A nanobody against Methanoplanus translation initiation factor 1A

The starting design is a 125-residue nanobody that lays all three CDRs across the strands and adjoining loops of its target, translation initiation factor 1A from Methanoplanus. All structures and outcomes here come from computation, not from experiment.

Target sequence: MEFLASYKGNNNPGEAIIRVKLPNKKKDEIFATADLMLGANHIRVRCYDGITRTGRIKGKIKKRVWIREGDVLIVVPWSFQDEKCDIIYRYTRPQVEWLRKNKYI

Starting design: QVQLVETGGGLVQTGGSLRLSCKASGRTSRIYVNGWFRQAPGKERDFVAKILAINGDTTYADSVKGRFTISRDNASNMVYLLMNNLKPEDTAVYYCAAIRGGYLLSDNAELYDYWGQGTQVTVSS

A model of the two together, with the target as the first chain:
């Protein structure tokens, strides 16, 4: 079960609450940032545990999401090849702003 | 699982210095934060310092700013606490601690997943 938190944008009362997904510790999900596009759906990512990994973009976000250098991601390191991970989520800029303001990143 | 073991505690005179070491062993990947806490007799465990794995940013309790320095050596899985200009009120058992994954929230001890057994620091007047 993912943790969800509310987001209110721009101090505008009555705007829709935007939910911000958080990494699930029980699923080994961690924050990362996109460092370098490697091609063929692979990205070098700097993970929040301080380890740089080769991330593979998972199929369901492949066609819907454009990842750029500096984007904040959720990744899952591989169990037996810790230098690799799956990229499962990309945050939008308002979501990253919320994460920073609330000290999640 | 991760084991944390502190060393370097001892008896030191006021104004002296000590460096505490924390060796991490086991599955040390996915640790976001390394921290130091201390507990004086009859008191709650207090935050001392933390360091973020991703970028090395540090945070200190007000009572130790300018006197204590936390650092991390990723190659050796070591975390250090250099304590300068020690005062009797620094006397406590010092614990190293770590947060595995999740969130980078502050100095709340409840967020730390792994703890060492502690090392005694005694500062005599």
């Amino acid at each position: 079960m993912e943790f969800l938190a509310s987001y209110k944008g721009n101090n505008n009362p009555g705007e829709a609450i935007i939910r911000v997904k958080l990494p699930n510790k029980k699923k080994d999900e961690i924050f990362a940032t996109a460092d370098l596009m490697l091609g063929a759906n692979h990205i070098r990512v700097r993970c929040y545990d301080g380890i740089t990994r080769t991330g593979r973009i998972k199929g369901k976000i492949k066609k819907r999401v454009w990842i750029r250098e500096g984007d904040v991601l959720i990744v899952v390191p591989w169990s037996f090849q810790d230098e690799k991970c799956d990229i499962i989520y990309r945050y939008t800029r308002p979501q990253v702003e919320w994460l920073r303001k609330n000290k999640y990143i | 699982q991760v084991q944390l073991v502190e060393t370097g505690g001892g008896l030191v005179q006021t104004g002296g210095s000590l460096r505490l070491s924390c060796k991490a062993s086991g599955r040390t990947s996915r640790i976001y934060v390394n921290g130091w806490f201390r507990q004086a007799p009859g008191k709650e465990r207090d935050f001392v310092a933390k360091i973020l794995a991703i970028n090395g940013d540090t945070t200190y309790a007000d009572s130790v700013k300018g006197r204590f320095t936390i650092s991390r050596d990723n190659a050796s899985n070591m975390v250090y606490l250099l304590m300068n200009n020690l005062k009797p009120e620094d006397t406590a058992v010092y614990y190293c601690a770590a947060i595995r994954g999740g969130y980078l929230l502050s100095d709340n001890a409840e967020l730390y997943d792994y703890w060492g057994q502690g090392t005694q620091v005694t500062v005599s007047s």

Numbering runs sequentially along each chain, not by an antibody scheme. In CDR1, Y32 lies against target I30, F31, Y48 and D49 and hydrogen bonds to the backbone of F31, while binder R30 forms a salt bridge with target D82. In CDR2, A53 rests on target D49, and I54 meets target Y48 and makes a backbone hydrogen bond to target R46. In CDR3, R100 and D113 pair with target D28 and K25 respectively, and Y103, L104 and L105 cover a patch formed by target L22, Y48, K103, Y104 and I105. Each step is compared with the parent sequence, the best design up to that point.

After D113P, the modelled interface is plausibly far less stable. The CDR3 aspartate forms a salt bridge with target K25 in the parent, and the variant cannot be placed reliably on the target. Proline both removes the charge and constrains the backbone, so either could be responsible.

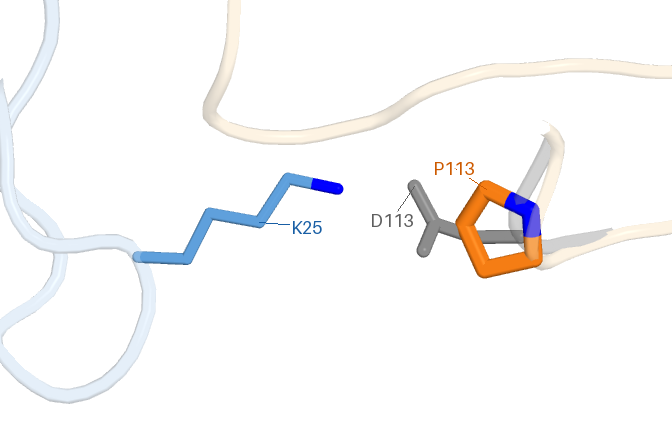
D113P on the parent's pose beside target K25, with the old side chain gray, the new one orange and the target blue. Only one of the repeated predictions is pictured each time, with dashes for its possible hydrogen bonds; the text goes by what most predictions agree on, which may be fewer bonds.

In the A53V/I99Y variant, the binder's predicted hold on the target is weaker. V53 rests on target D49 as the alanine does, and Y99 in CDR3 presses against target K25, which the isoleucine only grazes. The contacts do not explain the decline.

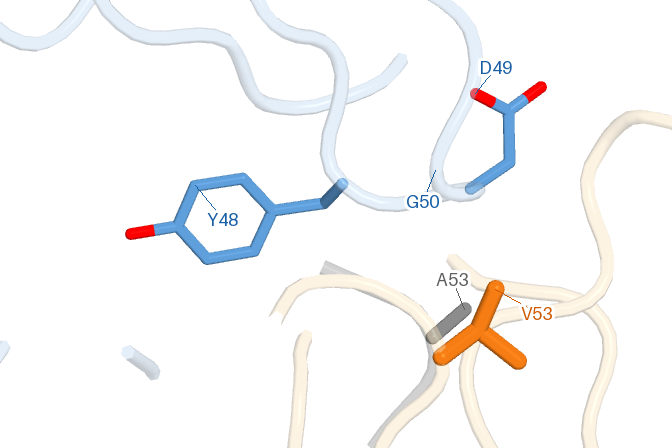
A53V beside target Y48, D49 and G50.

I54T/L104Y is computed to be strongly unfavorable. In the parent, both aliphatic side chains lie against target Y48, and the leucine also reaches target Y104 and I105. The variant has no dependable binding mode. A small polar threonine may cover the ring of Y48 poorly, and a tyrosine may be too bulky for the leucine's place, but neither is tested alone.

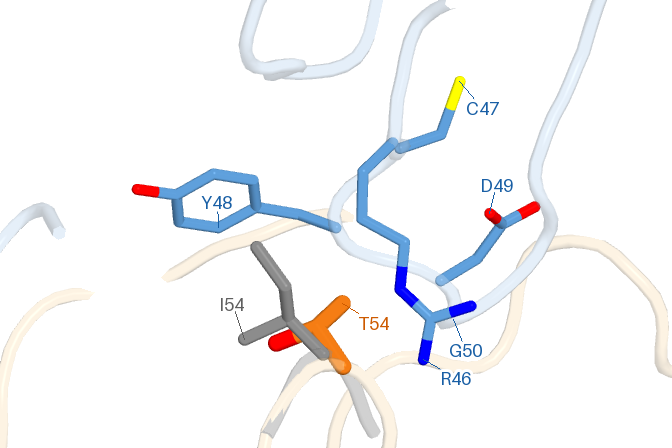
I54T on the parent's pose, with target R46 through G50.

On this prediction, S29T/R100N would make binding weaker. T29 in CDR1 settles against target I51, which the serine only brushes, while N100 keeps the backbone hydrogen bond to target K25 but, being neutral, loses the salt bridge to target D28. Binder R30 trades its backbone bond to target D49 for a salt bridge, binder I54 gains packing against target R46, and binder Y103 leaves target L22. The lost charge pair is a reasonable suspect, though the replacements cannot be separated here.

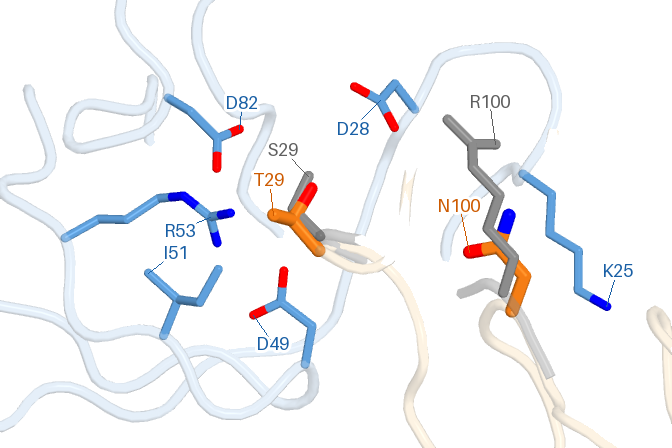
S29T and R100N with target K25, D28, D49, I51, R53 and D82.

Against the target, the A53E/I54Y form is predicted to perform far worse than the parent sequence. No trustworthy pose emerges, so only the old contacts can guide us. A glutamate at 53 would put a negative charge next to target D49, and a tyrosine at 54 would need more room beside target R46 and Y48 than isoleucine does. Either could unsettle CDR2.

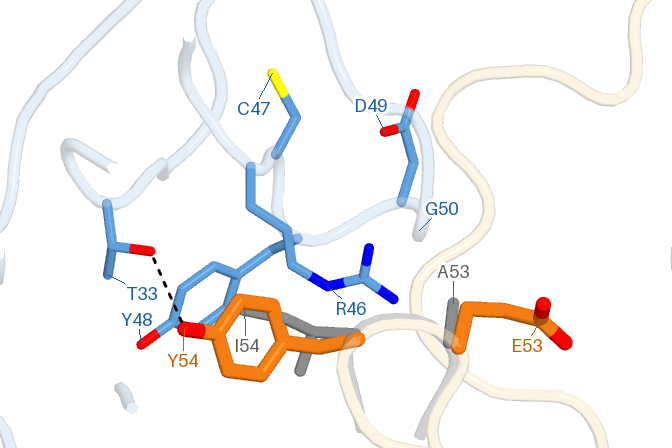
A53E and I54Y with target T33 and R46 through G50.

The modelled interface after S29L/I54A is plausibly much less stable, and the binder's position becomes uncertain. Leucine adds a larger hydrophobic group where S29 skims a mostly charged surface of target D49, I51, R53 and D82. Alanine removes most of the side chain that I54 lays against target Y48, which may be costly even though its backbone could still bond to target R46.

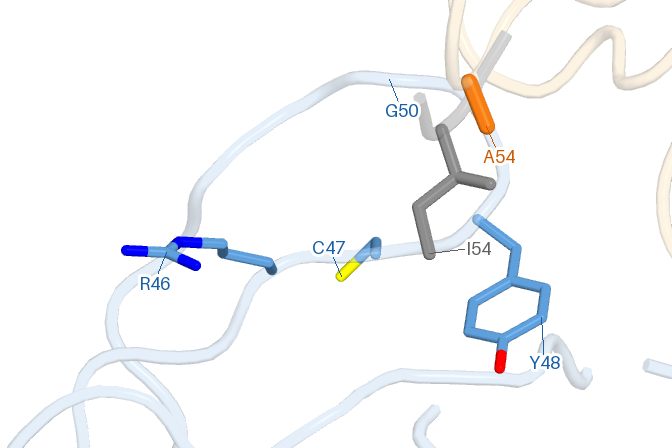
I54A beside target R46, C47, Y48 and G50.

In the I54L/R100G variant, the computed hold on the target is far weaker, again without a reliable placement. Leucine keeps the size and hydrophobicity of I54 but branches differently, which could alter the fit on target Y48. Glycine removes the arginine that pairs with target D28 and makes CDR3 more flexible. Since that alone might suffice, we cannot tell whether leucine is tolerated at 54.

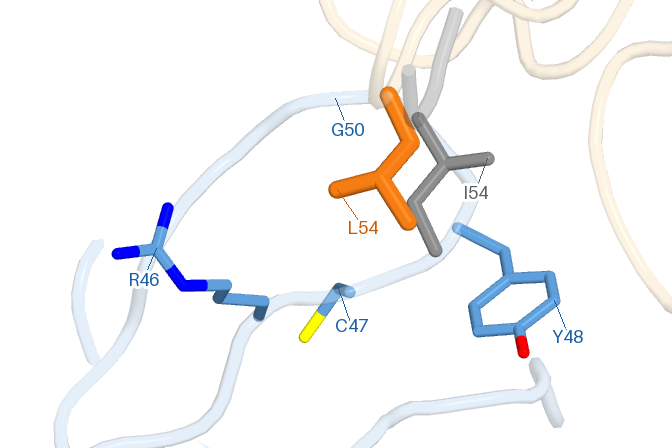
I54L beside target R46, C47, Y48 and G50.

Y103P has essentially no predicted effect. The proline keeps the tyrosine's contact with target Y104 and gives up target L22, while neighbouring binder L104 gains a main-chain hydrogen bond with the backbone of target K103. The gain and the loss may roughly cancel, and the starting design remains the parent.

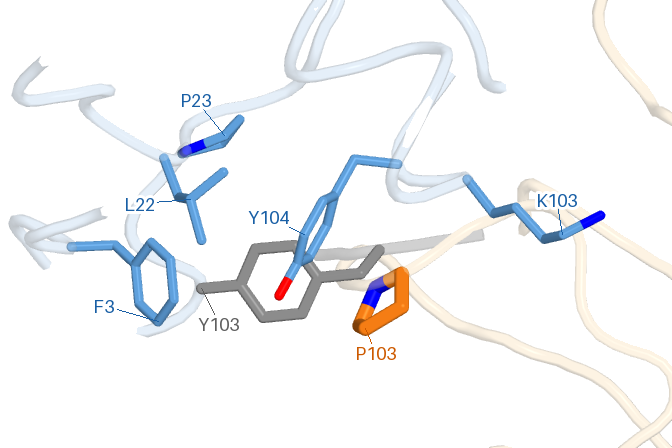
Y103P with target F3, L22, P23, K103 and Y104.

On this prediction, I99L would make binding stronger, and it is carried into the parent sequence. The isoleucine only grazes target K25, and the leucine makes no consistent contact at all, so the contacts do not account for the gain. Moving the branch away from the backbone may let the base of CDR3 sit more comfortably.

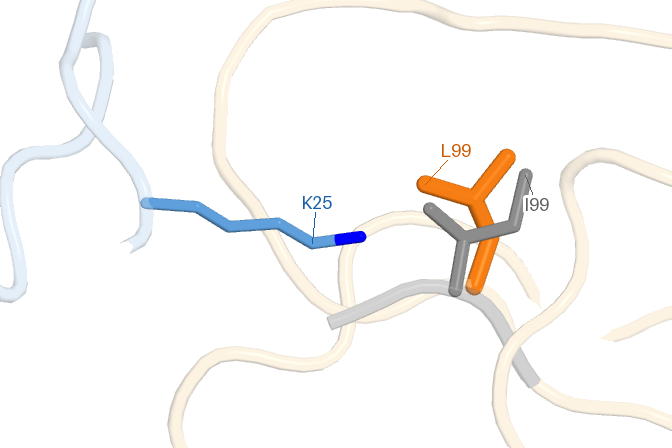
I99L beside target K25.

The A53M/L105R form is expected to perform on a par with the new parent sequence and is not kept. M53 lies on target D49 just as alanine does. Binder L105, which in this parent rests on target I105, becomes an arginine that lies against target K103 and bonds to it backbone to backbone. Both positions appear to have room for a long, flexible side chain, with no net benefit from this pair.

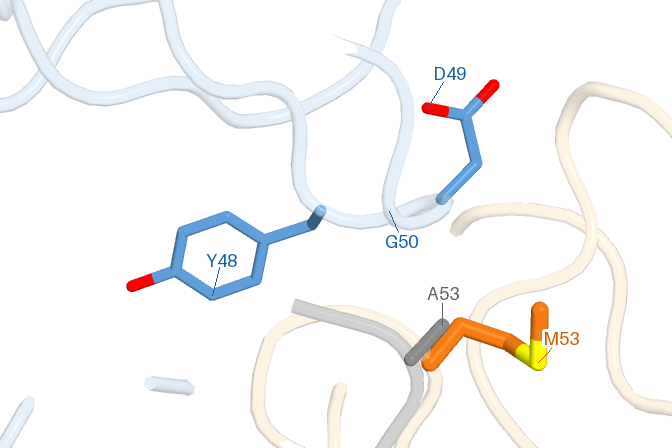
A53M beside target Y48, D49 and G50.

After S29K/L104F, the modelled interface is plausibly far less stable. K29 turns the serine's glancing contacts into packing on target I51 and a salt bridge with target D82. Binder R30 again swaps its backbone bond to target D49 for a salt bridge, and binder L105 gains a main-chain bond with target K103. However, F104 only brushes target N102, K103 and Y104, whereas the leucine sits firmly against Y104. A rigid ring that fits poorly here may outweigh the new charge pairs, though the lysine could also carry a cost.

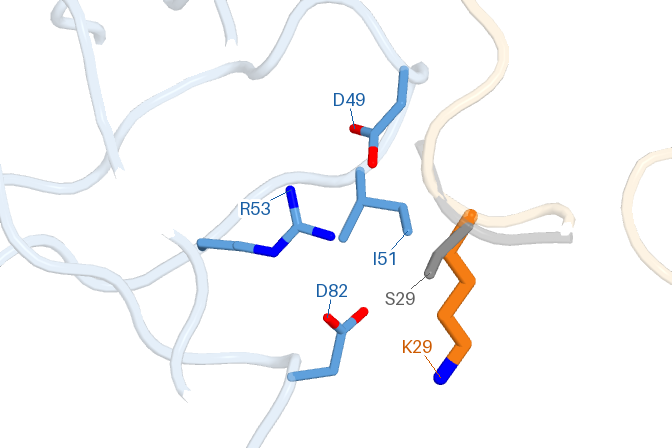
S29K with target D49, I51, R53 and D82.

In the V33A/Y103P variant, the predicted hold is stronger, and both replacements join I99L in the parent sequence. Position 33 in CDR1 has no lasting target contact as either valine or alanine. P103 gives up the tyrosine's contacts with target L22 and F31 and lies against target K103 and Y104. Binder L104 and L105 now both form main-chain hydrogen bonds with target K103, and binder R100 bonds to the backbone of target K25 in place of its former backbone bond to that residue. Proline may hold the loop in a shape suited to this pairing. Because Y103P alone is neutral in the starting design, the gain could depend on V33A, on the I99L background, or on both.

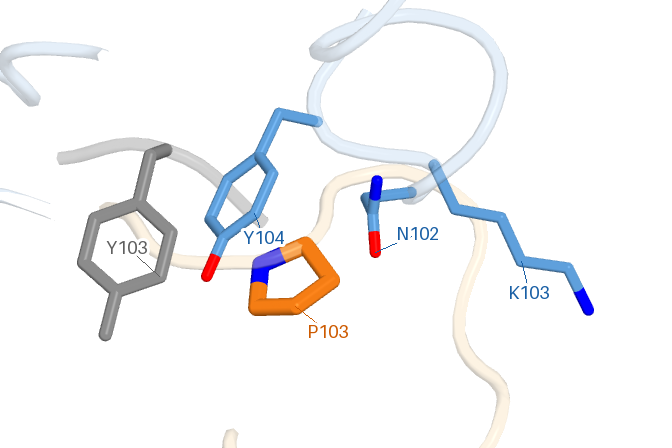
Y103P, with the previous binder laid onto the new pose, beside target N102, K103 and Y104.

G101Y/P103Y is computed to be strongly unfavorable. Where the CDR3 glycine hardly reaches target K25, Y101 bonds to its backbone and lies against both K25 and target I30. The restored Y103 regains target L22 but leaves target K103. Meanwhile binder R30 loses its packing on target D28, binder R100 its bond to the K25 backbone, and binder L104 its contact with target Y48. The two large rings seem to make their contacts at their neighbours' expense.

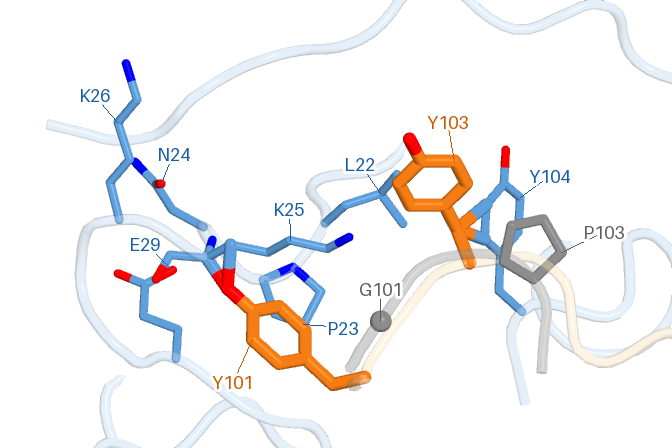
G101Y and P103Y with target L22 through K26, E29 and Y104.

On this prediction, R100E/L104F would make binding far weaker, and no credible pose is found. Glutamate reverses the charge facing target D28, probably turning attraction into repulsion. Phenylalanine replaces a leucine that lies on target Y48 and pairs its backbone with target K103. Each aromatic replacement at binder 104 has accompanied a large decline, although always alongside another change.

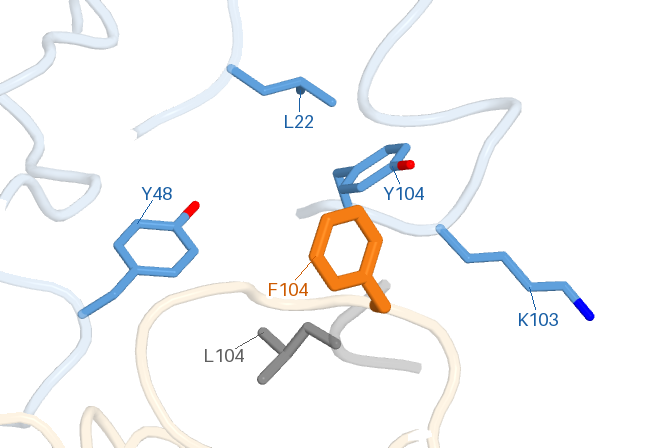
L104F on the parent's pose, with target L22, Y48, K103 and Y104.

Against the target, the L105Y/L111E form is predicted to perform better than the parent sequence, and both replacements are carried forward. Y105 keeps the leucine's main-chain bond and packing with target K103 and also reaches target I105, plausibly because the broader ring can span both. Position 111 in CDR3 has no consistent target contact before or after. The tyrosine offers the more visible explanation, but an indirect contribution from the glutamate cannot be excluded.

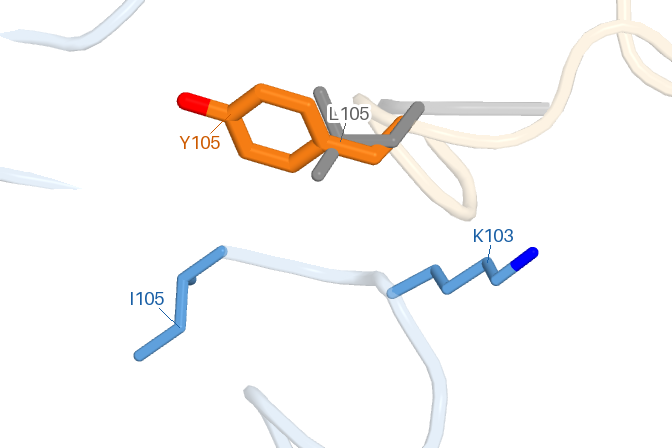
L105Y beside target K103 and I105.

After D57E/N108D, the modelled interface is plausibly as stable as before, and the parent sequence is unchanged. Neither position 57 in CDR2 nor 108 in CDR3 engages the target steadily in either form, which may be why a longer acid and an added negative charge make so little difference.

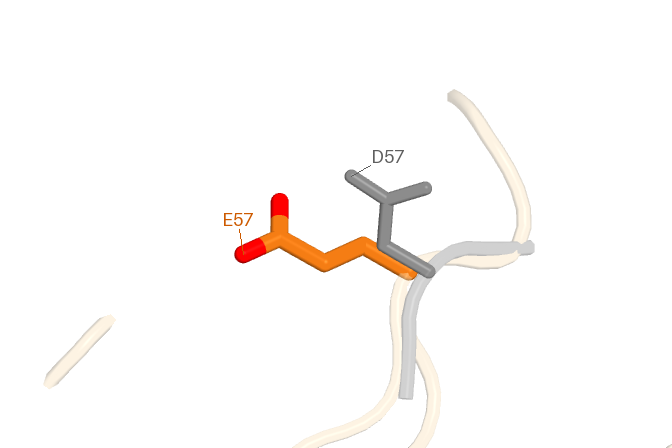
D57E, with no target residue near enough to be drawn.

In the R27S/G102A variant, the predicted hold is far weaker, and the binder cannot be positioned with confidence. In the parent, R27 of CDR1 forms a salt bridge with target D28 that serine cannot replace. G102 in CDR3 only skims target K25 and Y104, but an added methyl group could crowd the loop or restrict its backbone. The two effects cannot be told apart.

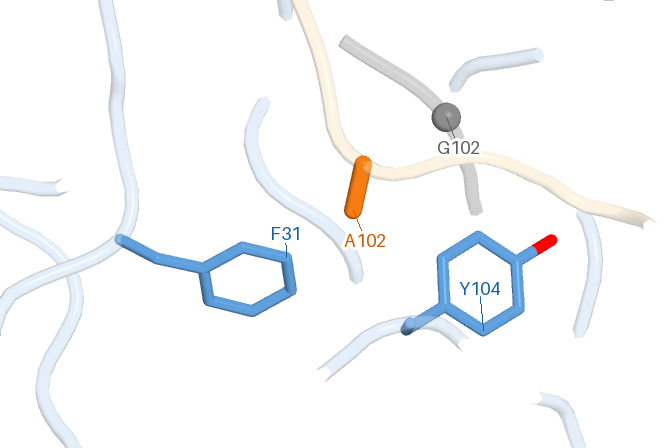
G102A on the parent's pose, beside target F31 and Y104.

The best design overall is V33A/I99L/Y103P/L105Y/L111E. It is predicted to bind far better than the starting design, and its interface is modelled with confidence.

Final design: QVQLVETGGGLVQTGGSLRLSCKASGRTSRIYANGWFRQAPGKERDFVAKILAINGDTTYADSVKGRFTISRDNASNMVYLLMNNLKPEDTAVYYCAALRGGPLYSDNAEEYDYWGQGTQVTVSS

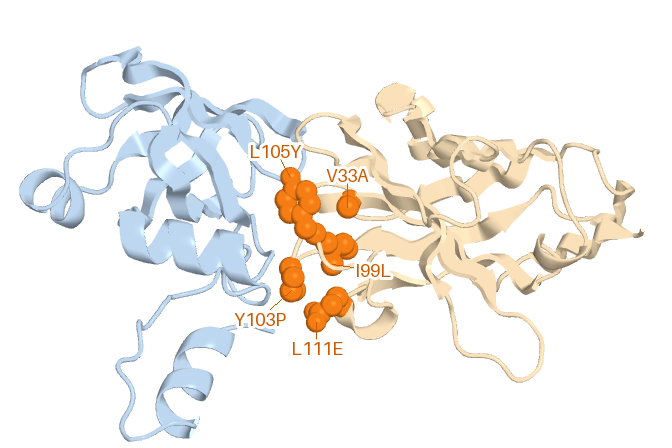
The whole final complex, with the target pale blue, the binder pale orange and the side chains changed from the start as orange spheres.

The predictions favor a binder that matches this target's charges and covers the hydrophobic surface around target Y48. Binder arginines 27, 30 and 100 converge on target D28, R30 also pairs with target D82, and binder D113 answers target K25. Binder Y32, which is never varied, lies across target I30, F31 and Y48, and the aliphatic I54 and L104 also meet Y48. In CDR3, the favored arrangement has proline at 103, leucine at 104 and tyrosine at 105, with the main chain bonded to target K103 and the side chains of 103 and 105 covering target K103 through I105. Leucine is preferred at binder 99 despite making no steady contact, while A33 and E111 come along without separate evidence.

The predictions argue against removing the charges at binder 27, 100 or 113, replacing I54, putting an aromatic ring at 104, or enlarging the glycines at 101 and 102. Most of these warnings rest on paired replacements, so they mark risks more than proven causes. An added contact is not enough by itself, since several variants gain one and are still predicted to bind less well.